The target was the DUF488 domain-containing protein from Candidatus Marsarchaeota.

Target sequence: MRKSCKNLIFAKKSVIVFFATYYERRSIDQLLTLLISSDVKTLVDTRENPFSKKAEFEMHNLFLKLKESGISYICAKDLGCPRPLRIATVKSGCYKELWAWYDRFVLPRLCTLLSVLKSYKPNYAFLCLEKDRNRCHRSRIVYALMVKGYEITEL

Starting minibinder sequence: NLLSGMSEEQREELYESFREKLEELGVKSIEEVLKNPEIFLQLSMLVQHQVAGAQGKPYVFEPEETGEKAKERREKFKEFLKEFFASQ

In silico complex, binder last:
Amino acid sequence: MRKSCKNLIFAKKSVIVFFATYYERRSIDQLLTLLISSDVKTLVDTRENPFSKKAEFEMHNLFLKLKESGISYICAKDLGCPRPLRIATVKSGCYKELWAWYDRFVLPRLCTLLSVLKSYKPNYAFLCLEKDRNRCHRSRIVYALMVKGYEITEL
Amino acid sequence: NLLSGMSEEQREELYESFREKLEELGVKSIEEVLKNPEIFLQLSMLVQHQVAGAQGKPYVFEPEETGEKAKERREKFKEFLKEFFASQ
């Protein structure tokens, strides 16, 4: 049963902005510049498997770099898109079916993450690999946050 | 115990992932892990990430200086290392 995320109230009175971002074809310094200029204090890694051919975006390297900038790092692998489904969708080209599945079975977990985020400093950014939002579960997280009335911006 | 909430299948998956990472790093002994802080960190993060995922929880990586929870996580990871290398 999907639990309502109604009125998840963050303690501070300041405006809280969510961001969605990616690392494809970016260096880690380019990503950090975007995060810092947007006053991001907490990065949420939504990769199911946060290991990368680009070494600087492998989980431990990313953590160390974020730590240097005072940015908290949270891995929410259960918000990731399962690799077998992603591979099948790339072959079929039918992302509509993947996103219908993601919205039904994965997006409900966003409420749990939002509850966890209340203990960490805003602003928040969600990270995935793909630049093209139409090929990334990031688009579903963005949509869900917008429906909940949050301000969210792509970086 | 670090693995206490995991099914047998989840534990096997963790051990396989851990073994693959050790091979990638060229690490053959527990002593090599304990002596090298960067290797220790990498392996600890891999294990903690998999354990949290098995529990359906996000894993928070925080700056480690001191603290009872950080100390507890380190000791639980050392216990995992002893069990893994004893089973090899």

All structures and binding effects described here were computed, and none was measured.

## Trial 1: K21T

In the starting design, which served as the first reference, binder K21 on helix 1 formed a salt bridge with target E58. Set against this reference, the K21T variant was predicted to be a roughly equivalent binder. Threonine made no lasting contact, suggesting that the bridge contributed little. The mutation was not kept.

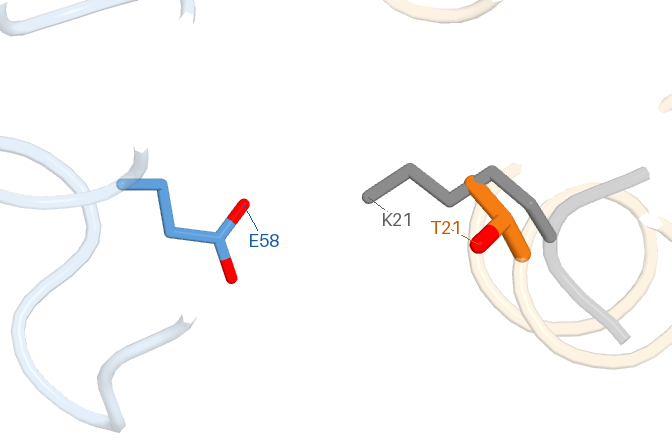
K21T beside target E58, with the old side chain gray, the new one orange and target residues blue. The close-ups each come from a single predicted structure, whose polar contacts are dashed; the text goes by what most predictions agree on, which may be fewer bonds.

## Trial 2: E38R+M45I+V60L

On binder helix 3, E38 grazed target H60, and M45 packed against target M59, H60 and F63. On the binder's strand, V60 lay against target I74 and Y120. With E38R+M45I+V60L swapped in, the design ended up a far weaker predicted binder and was discarded. No reliable pose emerged, so contacts could not explain the loss.

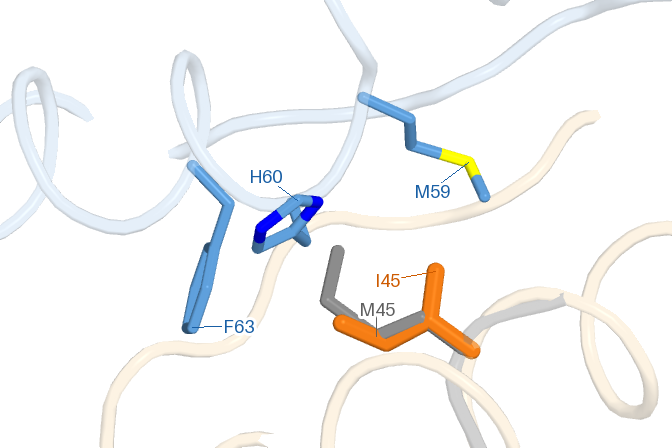
M45I overlaid on the reference pose, with target M59, H60 and F63.

## Trial 3: E38D+L41F+V60M

Binder E38 and V60 changed again, along with helix 3 residue L41, which rested on target L64. After E38D+L41F+V60M, the binder showed a loss in computed affinity, and the reference stood. It docked differently: D38 paired with target K118, F41 met target S115 and V116, and M60 met target M59 and C75. The larger side chains may have fitted the original site poorly.

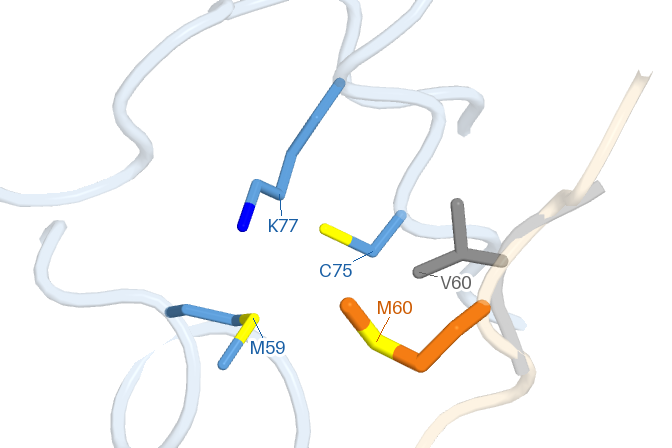
V60M with target M59, C75 and K77, the old binder overlaid on the new pose.

## Trial 4: K57R+Y59L+P63D

Binder loop residue K57 had no stable partner, strand residue Y59 shared a backbone hydrogen bond with target C75, and loop residue P63 leaned on target K67. The K57R+Y59L+P63D variant was expected to bind more avidly than the reference, and replaced it. R57 brushed target D78, L59 kept the backbone bond, and D63 formed a salt bridge with target K67. Complementary charges may have helped, but no mutation was tested alone.

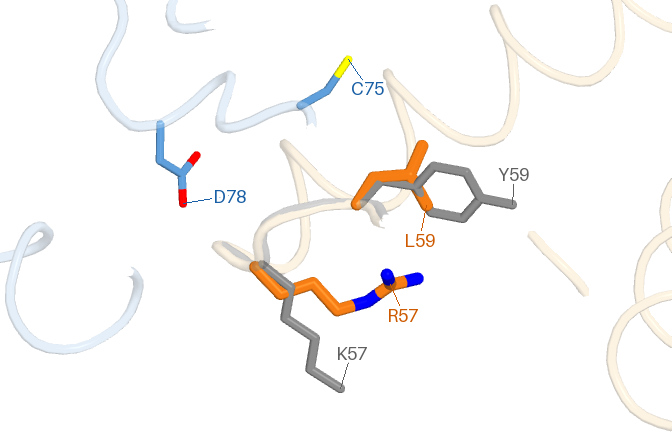
Y59L and K57R with target C75 and D78.

## Trial 5: Q42E+L46F+H49Y

Along binder helix 3, Q42 touched target H60, L46 touched target F51, and H49 sat among target P50, M59, C75 and K77. The Q42E+L46F+H49Y form was predicted to grip the target far less tightly and was dropped. It could not be placed with confidence. Crowding by two larger rings was one possible cause, and the added negative charge another.

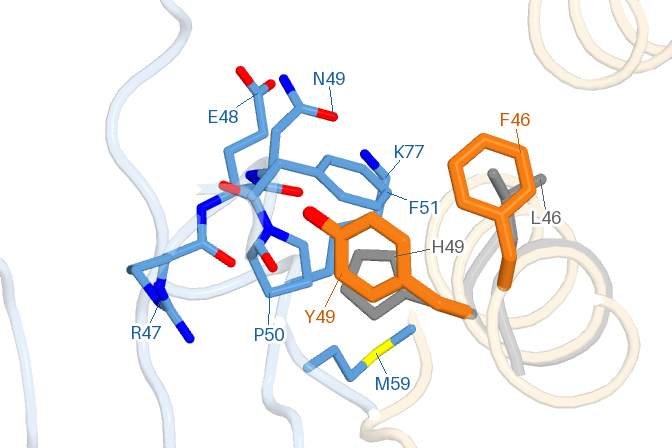
H49Y and L46F overlaid on the reference pose, with target residues including P50, F51, M59 and K77.

## Trial 6: E62L

Binder loop residue E62, originally hydrogen-bonded to target Y120, only skimmed target F63 in the reference. Against that reference, the E62L variant was a far weaker binder by computation and was rejected. Its pose was uncertain. So faint a contact did not explain the loss, though the loop may have needed a polar side chain here.

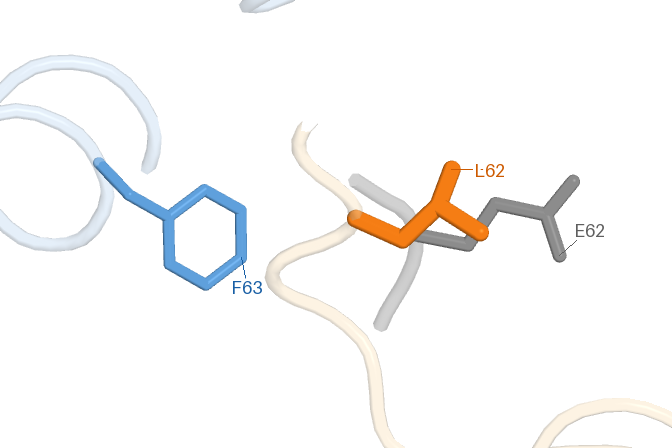
E62L overlaid on the reference pose, with target F63.

## Trial 7: L59Q

Binder L59 held target C75 through a hydrogen bond between backbones. Swapping in L59Q gave a stronger predicted binder, which became the reference. Glutamine kept the same bond, so the contacts left the gain unexplained. Neighbouring side chains on a strand point in opposite directions, and this one may have faced water, where an amide is more comfortable than a hydrocarbon.

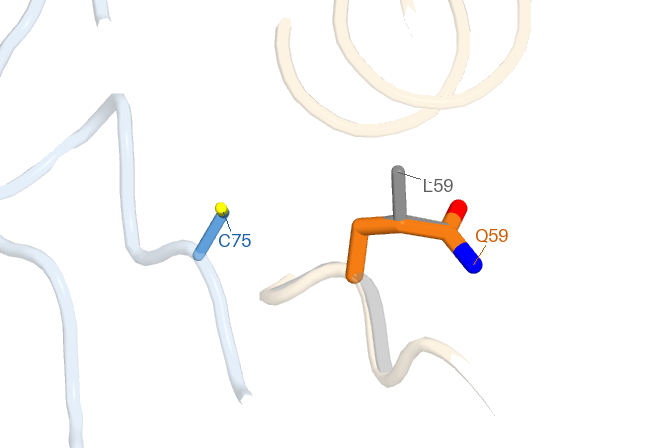
L59Q with target C75.

## Trial 8: H49F+D63P

Binder H49 still lay among target P50, M59, C75 and K77, while binder D63 now simply packed against target K67. After H49F+D63P, the binder showed a gain in modelled affinity, and both mutations were carried forward. F49 retained histidine's partners and added target F51. The restored P63 touched target K67, G70, I71 and S72. Phenylalanine plausibly suited its largely nonpolar pocket, and proline may have stiffened the loop, but their contributions could not be separated.

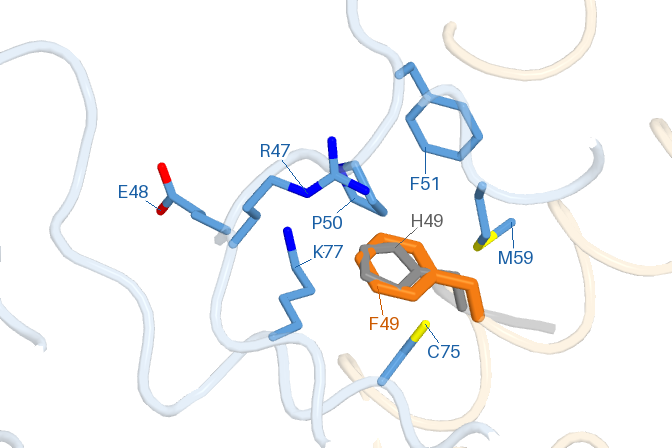
H49F with target residues including P50, F51, M59, C75 and K77.

## Trial 9: E38K+P58L

Binder E38 lightly touched target H60 and N61, and binder loop residue P58 rested on target L113 and V116. The E38K+P58L variant was expected to bind far less avidly, so the reference remained. K38 grazed only target N61, L58 added target I74 and A76 to proline's partners, and the bridge from binder K21 to target E58 disappeared. Wider packing was not enough, perhaps because proline's rigidity was lost or the charge reversal was unfavorable.

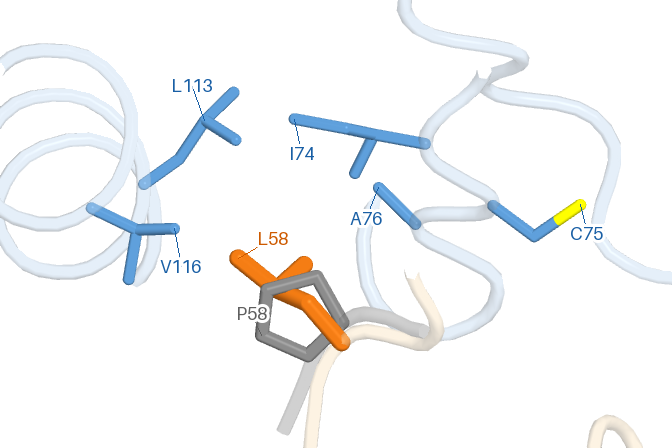
P58L with target I74, C75, A76, L113 and V116.

## Trial 10: L41F+E62W

Binder L41 lay against target F63 and L64. Binder E62 now hydrogen-bonded to target S72 and leaned on target Y120. The L41F+E62W form was computed to grip far less tightly and was set aside. No dependable pose was found. Either ring might have been too bulky, and tryptophan could not reproduce glutamate's ability to accept hydrogen bonds.

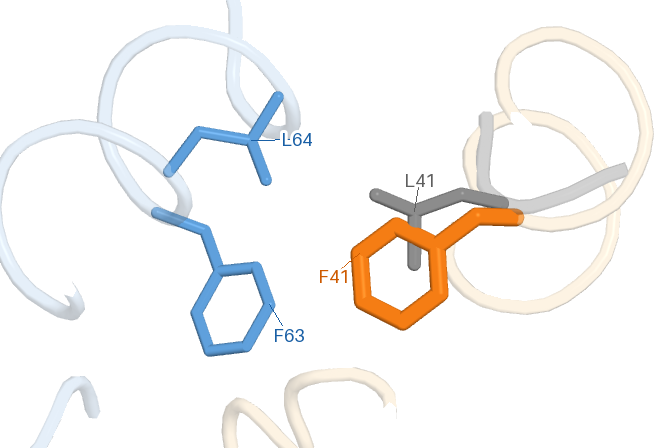
L41F overlaid on the reference pose, with target F63 and L64.

## Trial 11: F49L+R57V

Binder F49 occupied the pocket of target P50, F51, M59, C75 and K77, while binder R57 just reached target D78. Compared with the reference, the F49L+R57V variant was a weaker predicted binder and was not adopted. L49 lost target F51, and V57 still brushed target D78. Elsewhere, binder E38 gained a hydrogen bond to target H60, and binder P63 lost target G70. The result was consistent with a useful aromatic contact at binder position 49, although R57V may have contributed.

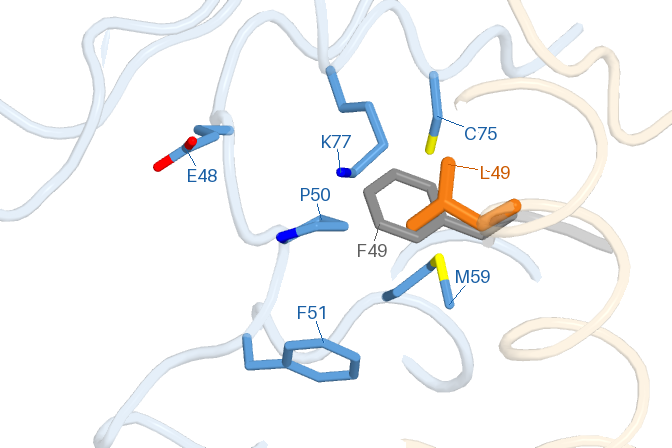
F49L with target E48, P50, F51, M59, C75 and K77.

## Trial 12: G56S+P58L+V60D

Binder loop residue G56 skimmed target D78, while binder P58 and V60 together covered target L113, V116, I74 and Y120. With G56S+P58L+V60D in place, the design ended up a far weaker binder in the prediction and was discarded. Its placement was unresolved. Putting a charged aspartate against a hydrophobic patch was probably costly, though replacing glycine and proline could also have reshaped the loop.

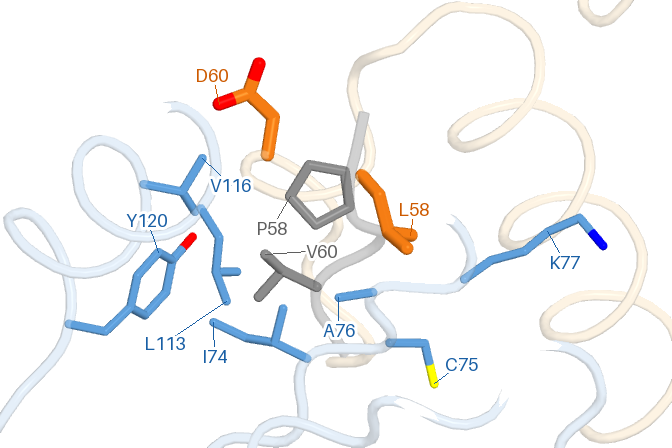
P58L and V60D overlaid on the reference pose, with target residues including I74, L113, V116 and Y120.

## Trial 13: E38A

Binder E38 made only glancing contact with target H60 and N61. After E38A, predicted affinity was about level with the reference, which was retained. Alanine had no persistent partner, suggesting that the glutamate was dispensable.

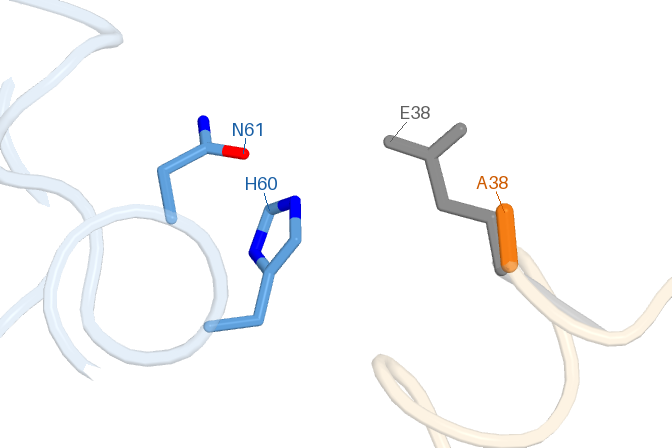
E38A with target H60 and N61.

## Trial 14: F49G+R57N+E62M

In the binder, F49 filled the pocket beside target F51, R57 grazed target D78, and E62 engaged target S72 and Y120. The F49G+R57N+E62M variant was expected to bind less avidly and was not kept. It adopted another pose, with the G49 backbone hydrogen-bonded to target Y120 and neither N57 nor M62 in stable contact. Losing the ring and the glutamate together may have undermined the original arrangement.

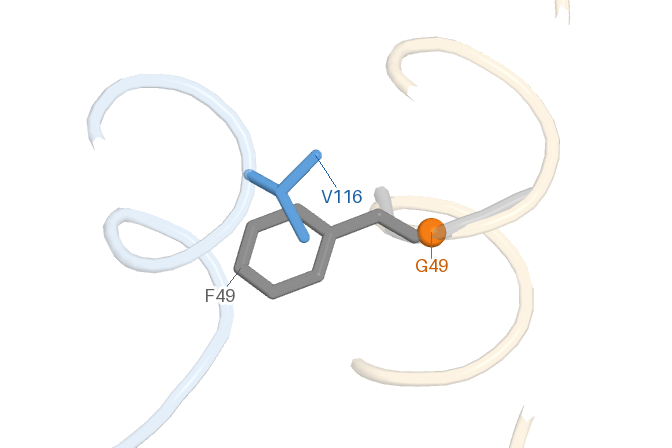
F49G with target V116, the old binder overlaid on the new pose.

## Trial 15: M45F+P63S

Binder M45 pressed against target M59, H60 and F63, and binder P63 against target K67, G70, I71 and S72. The M45F+P63S form was modelled as gripping far less tightly, leaving the reference in place. The binder shifted, so that F45 merely brushed target V116 and S63 hydrogen-bonded to target D78. Binder K21 lost its bridge to target E58, L41 its packing with target F63, and Q42 its hydrogen bond to target H60. A rigid ring may not have fitted where flexible methionine had, and serine may have loosened the loop.

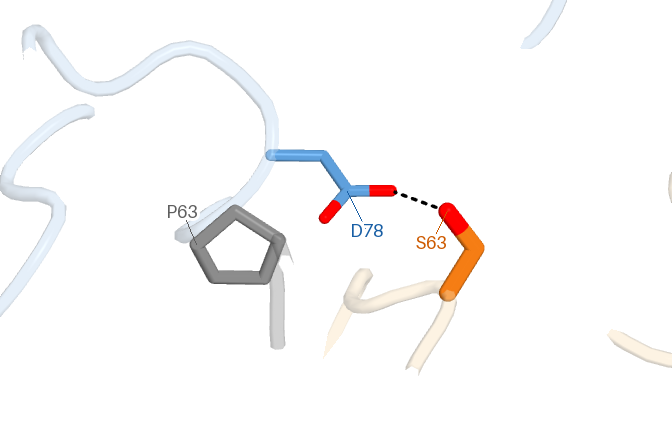
P63S with target D78, the old binder overlaid on the new pose.

## Trial 16: E38A+M45G+E62D

In the binder, E38 skirted target H60 and N61, M45 covered target M59, H60 and F63, and E62 reached target S72 and Y120. Set against the reference, the E38A+M45G+E62D variant was a far weaker predicted binder and was rejected. It had no trustworthy pose. Since E38A alone had been about neutral, the likelier causes were the missing methionine side chain, the shortened acid, or both.

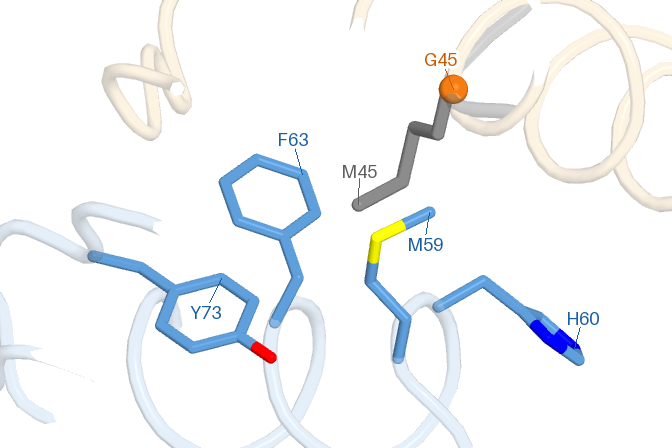
M45G overlaid on the reference pose, with target M59, H60, F63 and Y73.

## The final design and the target's preferences

The best design came from trial 8. It differed from the start by H49F+K57R+Y59Q and was predicted to bind far better, with a confidently modelled interface.

Final sequence: NLLSGMSEEQREELYESFREKLEELGVKSIEEVLKNPEIFLQLSMLVQFQVAGAQGRPQVFEPEETGEKAKERREKFKEFLKEFFASQ

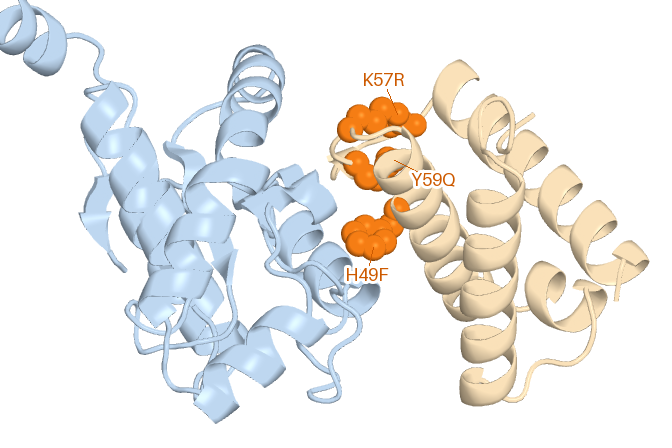
The final complex, with the target pale blue, the binder pale orange and side chains that differ from the start as orange spheres.

On binder helix 3, the predictions favored a mostly hydrophobic face. Aliphatic L41 and L46 and flexible M45 covered the patch around target F51, M59, F63 and L64, while polar Q42 hydrogen-bonded to target H60. Phenylalanine at binder position 49 filled the adjoining pocket and reached target F51, although it was never tested alone.

The binder's strand paired with the target's through backbone bonds from Q59 to target C75 and from F61 to target Y73. Glutamine was favored over leucine at binder position 59, with small, hydrophobic V60 and the unvaried aromatic F61 supplying the packing. In the flanking loops, the best design had prolines at 58 and 63 and a hydrogen-bonding glutamate at 62. Binder K21 and E38 appeared less important, each tolerating a small neutral replacement.

The predictions argued most directly against leucine at binder position 62. On the less certain evidence of combined mutations, they also disfavored other replacements of E62, substitutions of M45, P58 or V60, shrinking F49, and adding aromatic bulk at binder positions 41 and 46.